A phenylalanine on one of the target's helices lay against the starting binder, with a hydrophobic patch beside it and charged residues nearby. The target was a repressor from Sphingomonadales, or possibly one domain of it, and the binder was a helical minibinder of 82 residues.

Target: MERIREAIRRAMSRKDIKAKPLARAAGLGETAVRDILDPTSADIKFSTLNKLADALECSLEDLMGVDEVPLAGRIGAGGTIIFEDTRSDQTVMRPPNIGGKLEALEVSGDSMLPKFSDGDVIYIQRLHDGVLPAYIGEYCAVRLVTGETYLKLLAKGSRPGRFTLRSLNAADIEDVEVEWATPVVFILPRFARNRLSVI

Starting binder: GLSKEELDRAFALFIFFYFGSQEELDSFQEFVKDEPGGEEEMQKIINEFNKVRTKKELNEVSDKFYDFVQKFKKARERKKKQ

Here is the predicted structure of the unmutated complex.
């Protein structure tokens, strides 16, 4: 919330507008902006922030400081990842408090239940530095040396340099060589086309 | 009215606005599952969200979501104090 309060203050300075006139322009109580800017205040309602953005003549996404992440592809049957190189201009909203270079993938269909539901957005880091030990036991985007890419639970194989790719609802892919793996860092439930399947 | 893409972005804003981490979002999803009537309330909010056509309607459903999230945050605070 404090980043949002800073953004509001910055927009007020750019518009040369004080708290009381802003509250009036937003259709809020006379003290509303002063109270919102108090660092001890409760969460700001989304509807209130929307009214402030309108009065400040800026977008809500600008006030929230929203960044974009490329929507790089889809996850389909068997966890197969299909990267869509020709769709470079599609983006999704960056999740909060996650650093680094991210890519997003959209889940298609029910093949990933119960872990991922149709329409969910899965965020991965764009790191292609082999396989780190910390990734064992995590869901990862995994590229095989043979070129296939999967979203799977990464496990050790039968010997060093080999890995097993696990699924909840399909057979494991055992003892494969991996070019790189990168862990899932955030799951955005897109909304309830599958209703309560994730909840 | 609002397009499907505009609604999808608005929903992402709701999630990212109130939940600063995957852990907190997961905790909210568990609360929805465990709270008596919680799944029904969440489904009702989602159904209303999918019918939104105007900014006024978006604000109305966002206030319902806010109220439900405040129930969650209060319940989480009680568990931490115990």
């Amino acid at each position: 919330m404090e980043r949002i309060r800073e953004a509001i203050r910055r927009a007020m300075s750019r518009k040369d507008i004080k708290a009381k006139p802003l509250a009036r322009a937003a259709g809020l109580g006379e003290t509303a902006v002063r109270d919102i800017l108090d660092p001890t205040s409760a969460d700001i309602k989304f509807s209130t922030l929307n009214k402030l953005a309108d009065a400040l003549e800026c977008s809500l996404e600008d006030l929230m400081g929203v960044d974009e992440v490329p929507l790089a592809g889809r996850i389909g049957a068997g966890g197969t990842i299909i990267f869509e190189d020709t769709r470079s201009d599609q983006t999704v909203m960056r999740p909060p408090n996650i650093g680094g270079k991210l890519e997003a993938l959209e889940v298609s269909g029910d093949s990933m239940l119960p872990k991922f539901s149709d329409g969910d957005v899965i965020y991965i880091q764009r790191l292609h530095d082999g396989v780190l030990p910390a990734y064992i036991g995590e869901y990862c985007a995994v590229r095989l040396v043979t070129g296939e890419t999967y979203l799977k639970l990464l496990a050790k194989g039968s010997r060093p340099g080999r890995f097993t790719l696990r699924s909840l609802n399909a057979a494991d892919i055992e003892d494969v060589e991996v070019e790189w793996a990168t862990p899932v860092v955030f799951i955005l439930p897109r909304f309830a086309r599958n209703r309560l399947s994730v909840i | 009215g609002l397009s499907k893409e505009e609604l999808d972005r608005a929903f992402a804003l709701f999630i990212f606005f109130y939940f600063g981490s995957q852990e907190e979002l997961d905790s909210f999803q568990e609360f929805v599952k465990d709270e008596p009537g919680g799944e029904e309330e969440m489904q009702k909010i989602i159904n209303e969200f999918n019918k939104v056509r105007t900014k006024k309607e978006l604000n109305e459903v966002s206030d319902k979501f806010y109220d439900f999230v405040q129930k969650f945050k209060k319940a989480r605070e009680r568990k931490k104090k115990q």

Every structure and binding outcome here was computed rather than measured. Each design added mutations to the baseline, the best binder up to that point, and was compared with it. Mutations were carried forward only where stated.

## Design 1

M to F at position 42 read as a probable gain in predicted affinity. The methionine, on binder helix 3, had no steady target contact, whereas the phenylalanine packed against target F191. A rigid aromatic ring plausibly met that neighbour better than a flexible chain did. This became the baseline.

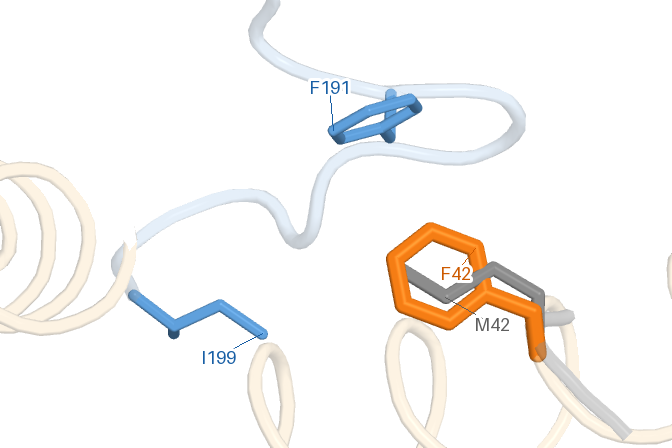
M to F at position 42, with the old side chain in gray, the new in orange, and target F191 and I199 in blue. The close-ups each come from a single predicted structure, whose polar contacts are dashed; the discussion ignores those that don't recur across predictions.

## Design 2

Given D to E at position 8, F to I at 14 and F to W at 42, the binder was expected to bind worse. Position 8 exchanged a salt bridge with target R190 for contact with N194, while position 14 stayed against target F46. The tryptophan lost target F191, perhaps through excess bulk, though no mutation was tested separately.

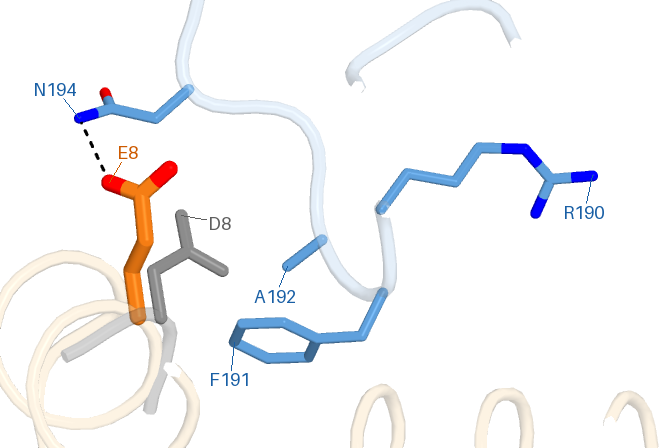
D to E at position 8, near target R190, F191, A192 and N194.

## Design 3

Per the model, F to H at position 17, F to Q at 19 and K to N at 73 greatly impaired recognition. Binder F17 had nestled among target M1, I4, I44, L49 and M64. Histidine hydrogen-bonded to the I44 backbone but lost I4, and was probably too polar there. Position 73 lost its salt bridge with target D43, while position 19 remained peripheral.

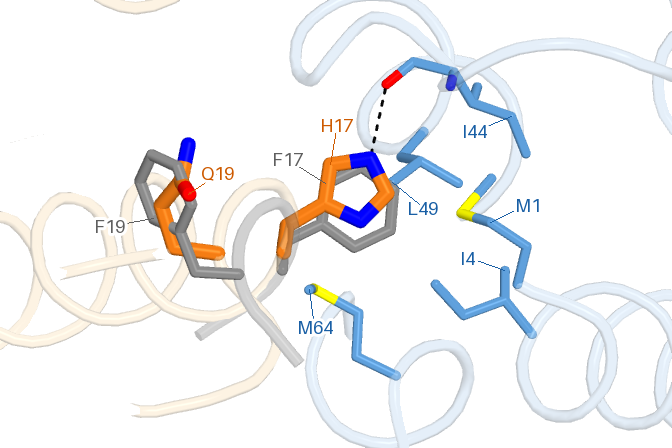
F to H at position 17 and F to Q at 19, with target M1, I4, I44, L49 and M64.

## Design 4

F to M at position 14, G to L at 20 and N to H at 59 were predicted to weaken binding. All three positions kept their partners, and the histidine added target K51, so local contacts did not explain the result. Elsewhere, binder Y18 lost a hydrogen bond to the target's I44 backbone.

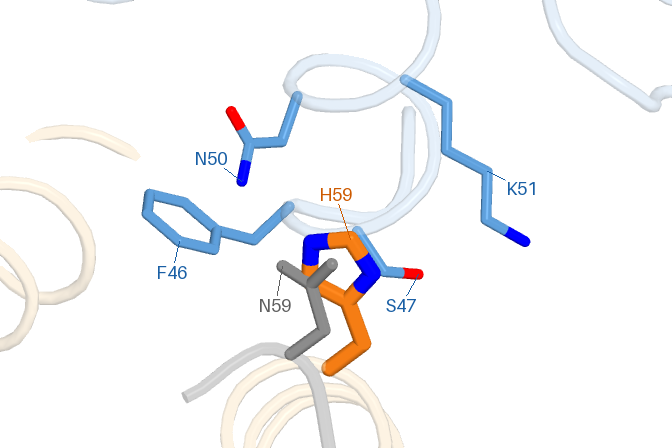
N to H at position 59, beside target S47, N50 and K51.

## Design 5

Modelled affinity decreased following A to Q at position 12, F to M at 42 and V to A at 52. The glutamine added a hydrogen bond to the target's M93 backbone, and position 52 stayed off the interface. Methionine still touched target F191, but undoing the first design's mutation was a likely cost.

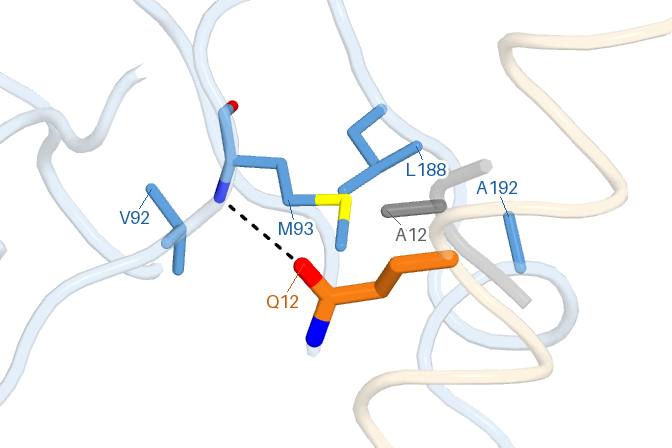
A to Q at position 12, with target V92, M93, L188 and A192.

## Design 6

Taken together, F to L at position 16, Q to I at 29 and Q to D at 43 appeared to disfavor binding in the model. The leucine kept much of the phenylalanine's site but lost target R94 and Y123, suggesting that it underfilled the space. Position 29 also lost target F191, while position 43 had little contact to lose.

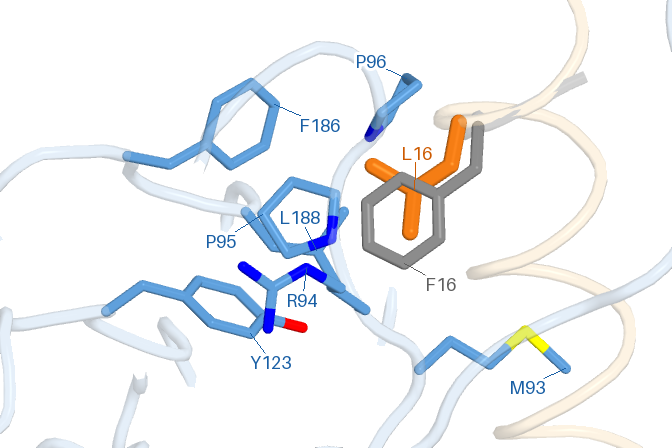
F to L at position 16, among target M93, R94, P95, P96, Y123, F186 and L188.

## Design 7

F to I at position 11, F to M at 17 and K to V at 51 read as a large loss in predicted affinity. Position 11 kept target F191, and position 51 had no steady partner. Methionine at 17 gained target F46 but lost I4 and I44, hinting that this pocket needed shape as well as hydrophobicity.

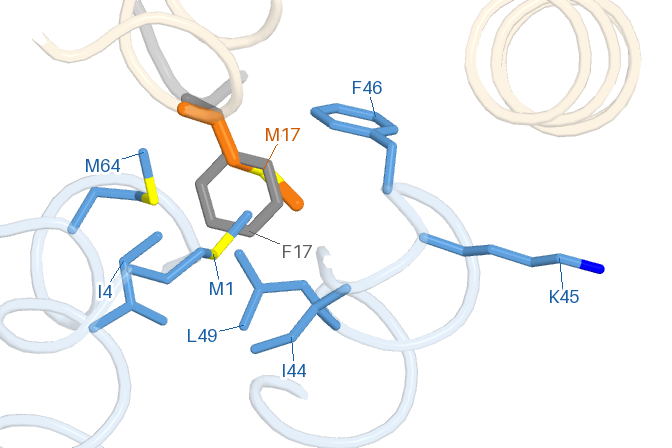
F to M at position 17, with target M1, I4, I44, F46, L49 and M64.

## Design 8

With A to Q at position 12, F to V at 14 and Q to I at 29, the binder was expected to bind better. The longer side chain at 12 kept target M93 and reached the R193 backbone with a hydrogen bond. Valine retained target F46, and isoleucine offered target F191 a nonpolar surface. The mutations at 12 and 29 had each appeared in unfavorable combinations, so context seemed to matter. All three entered the baseline.

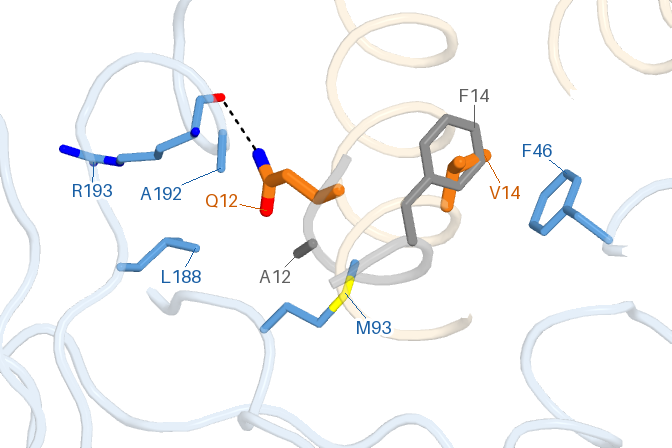
A to Q at position 12 and F to V at 14, with target F46, M93 and R193.

## Design 9

Per the model, F to M at position 11 probably impaired recognition. Both side chains touched target F191 and A192, though the ring may have fitted them more closely. Binder Q12 also moved its hydrogen bond from the backbone of target R193 to that of M93.

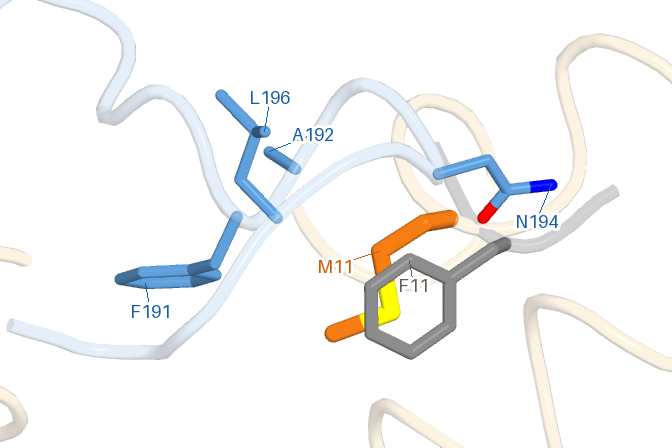
F to M at position 11, near target F191, A192 and N194.

## Design 10

D to S at position 8, F to I at 42 and L to F at 58 were predicted to weaken binding sharply. The serine only grazed target L196, and position 58 kept target F46. The shorter, branched isoleucine lost target F191, a plausible contributor to the drop.

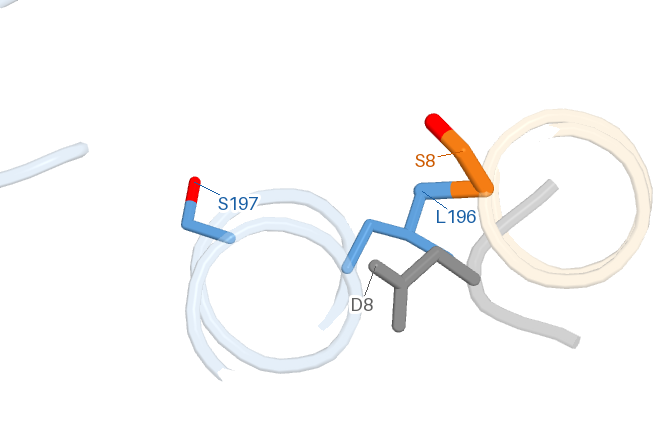
D to S at position 8, near target L196 and S197.

## Design 11

Computed affinity was roughly maintained following R to K at position 9. Arginine had formed salt bridges with target E61 and E68. Lysine kept the E68 bridge and hydrogen-bonded to target T91, which may have offset losing E61. The baseline retained arginine.

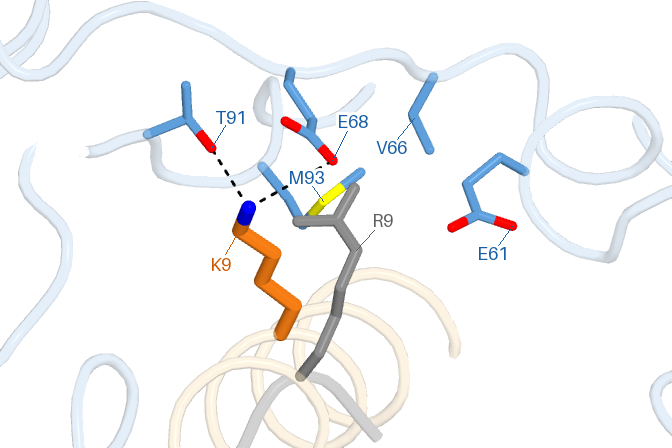
R to K at position 9, with target E61, E68, T91 and M93.

## Design 12

Together, D to N at position 8, R to K at 9 and F to M at 11 appeared binding-neutral in the model. Lysine again engaged target E68 and T91, while methionine kept target A192 but lost F191. The asparagine's new contacts with target R193 and N194 may have compensated for the methionine.

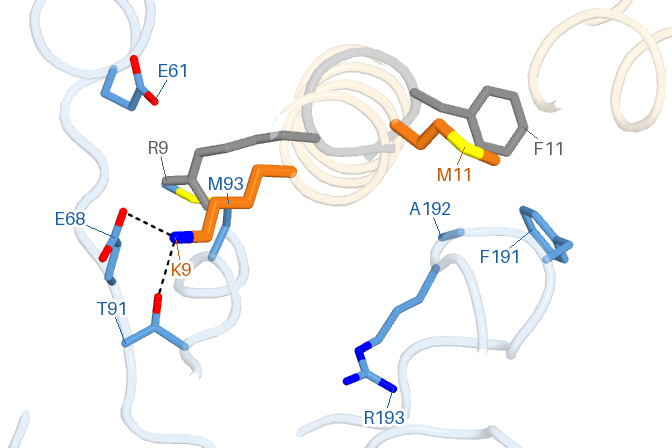
R to K at position 9 and F to M at 11, with target E68, T91, F191 and A192.

## Design 13

D to S at position 8, F to K at 17 and Y to H at 66 read as a large loss in predicted affinity. Lysine hydrogen-bonded to the target's I44 backbone but lost M1 and I4, and placing a charge in that hydrophobic pocket was probably costly. The serine had no steady partner, and the histidine touched target D43 as well as K45.

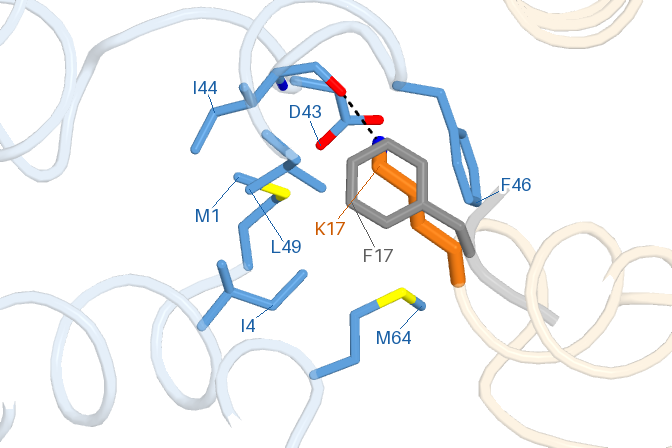
F to K at position 17, among target M1, I4, I44, F46, L49 and M64.

## Design 14

Given R to H at position 9, F to M at 11 and Y to V at 18, the binder was expected to bind far worse. Position 9 lost its salt bridges, and the other two lost steady contact altogether. The tyrosine had both rested on target F46 and hydrogen-bonded to its backbone, a role that a short, nonpolar valine seemed unable to fill.

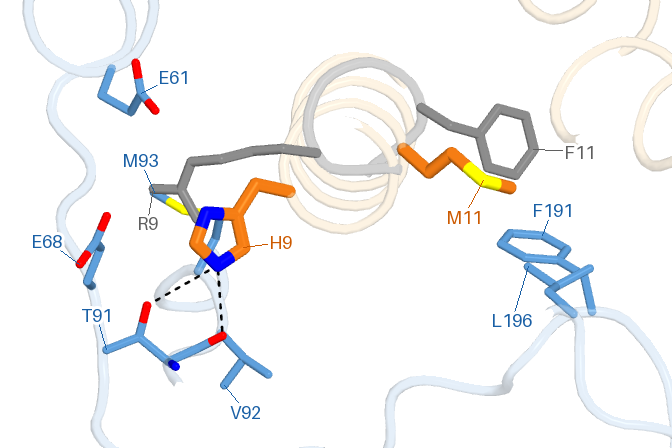
R to H at position 9 and F to M at 11, with target E61, E68, M93 and F191.

## Design 15

Per the model, D to S at position 8, F to M at 11 and Y to H at 66 probably enhanced recognition. Position 11 shifted from target F191 and A192 to N194, the serine brushed the same stretch, and the histidine kept target K45. Binder Q12 traded its hydrogen bond to target R193 for one to M93 and a backbone-to-backbone bond with A192. Methionine alone had been unfavorable, so its companions apparently mattered. All three joined the baseline.

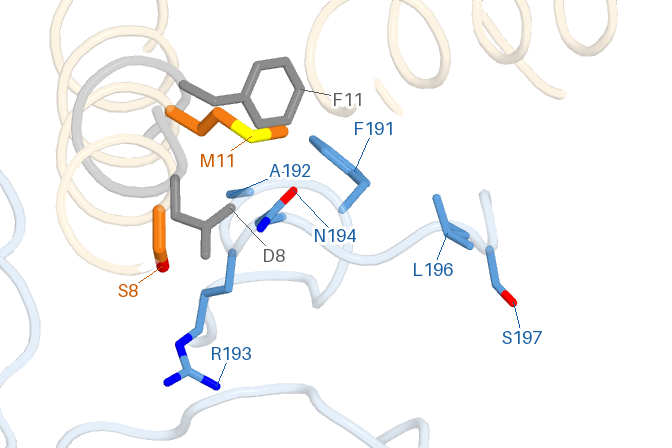
F to M at position 11 and D to S at 8, with target F191, A192, R193 and N194.

## Design 16

R to A at position 9 was predicted to leave binding about unchanged. Alanine gave up the salt bridge with target E68 and scarcely reached M93. Either that charge pair contributed little, or a new hydrogen bond from binder S8 to the target's R193 backbone made up for it.

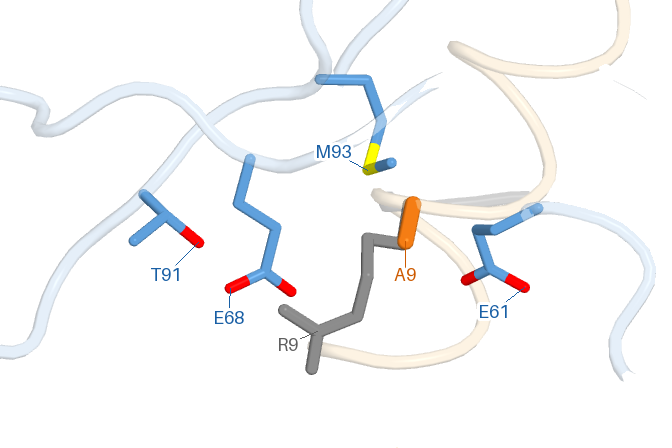
R to A at position 9, near target E61, E68 and M93.

## Design 17

Modelled affinity held about steady following G to P at position 20, F to H at 42 and Q to D at 43. In the binder's loop, proline replaced a backbone hydrogen bond to target N97 with packing against P96. Histidine kept target F191, possibly because its ring resembled phenylalanine's. Position 43 lost its hydrogen bonds to the backbone of target L196 and V198.

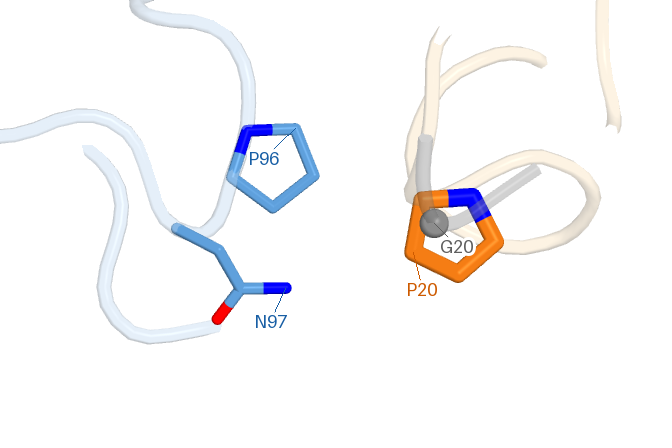
G to P at position 20, beside target P96 and N97.

## Design 18

As a set, K to T at position 4, M to L at 11 and I to L at 15 appeared to disfavor binding in the model. Each position kept its partners, and position 11 added target A192. However, binder Q12 lost its backbone bond with target A192 and its contact with R193, suggesting that helix 1 sat less well.

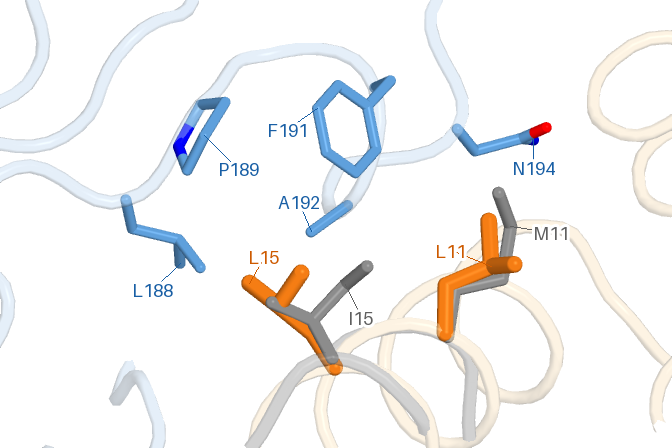
I to L at position 15 and M to L at 11, with target F191, A192 and N194.

## The best design

Design 15 was the best overall and was predicted to bind far better than the start. It carried the new residues S8, M11, Q12, V14, I29, F42 and H66.

Final binder: GLSKEELSRAMQLVIFFYFGSQEELDSFIEFVKDEPGGEEEFQKIINEFNKVRTKKELNEVSDKFHDFVQKFKKARERKKKQ

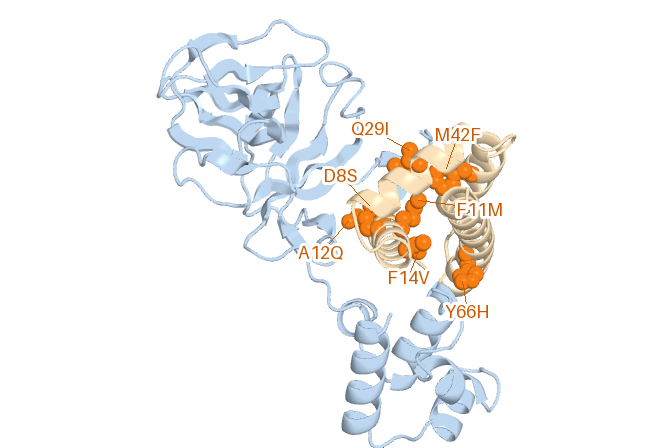
The final complex, with the target in pale blue, the binder in pale orange and side chains that differ from the start as orange spheres.

## What the predictions favored

Binder helix 1 carried much of the interface. The predictions favored F17 in the pocket lined by target M1, I4, L49 and M64, F16 against target M93 to P96, and Y18 hydrogen-bonded to the target's F46 backbone. Every design that replaced one of these rings fared worse, although each carried other mutations too.

Around target F191, they favored a modest aromatic ring at binder position 42 and accepted isoleucine at 15 and 29. Glutamine at 12 supplied hydrogen bonds to the target's backbone. The preference at 11 depended on accompanying mutations, while position 9 tolerated lysine or alanine.

The changes to avoid appeared to be polar, charged or flexible side chains at 17, smaller aliphatic ones at 16 or 18, and tryptophan or isoleucine at 42.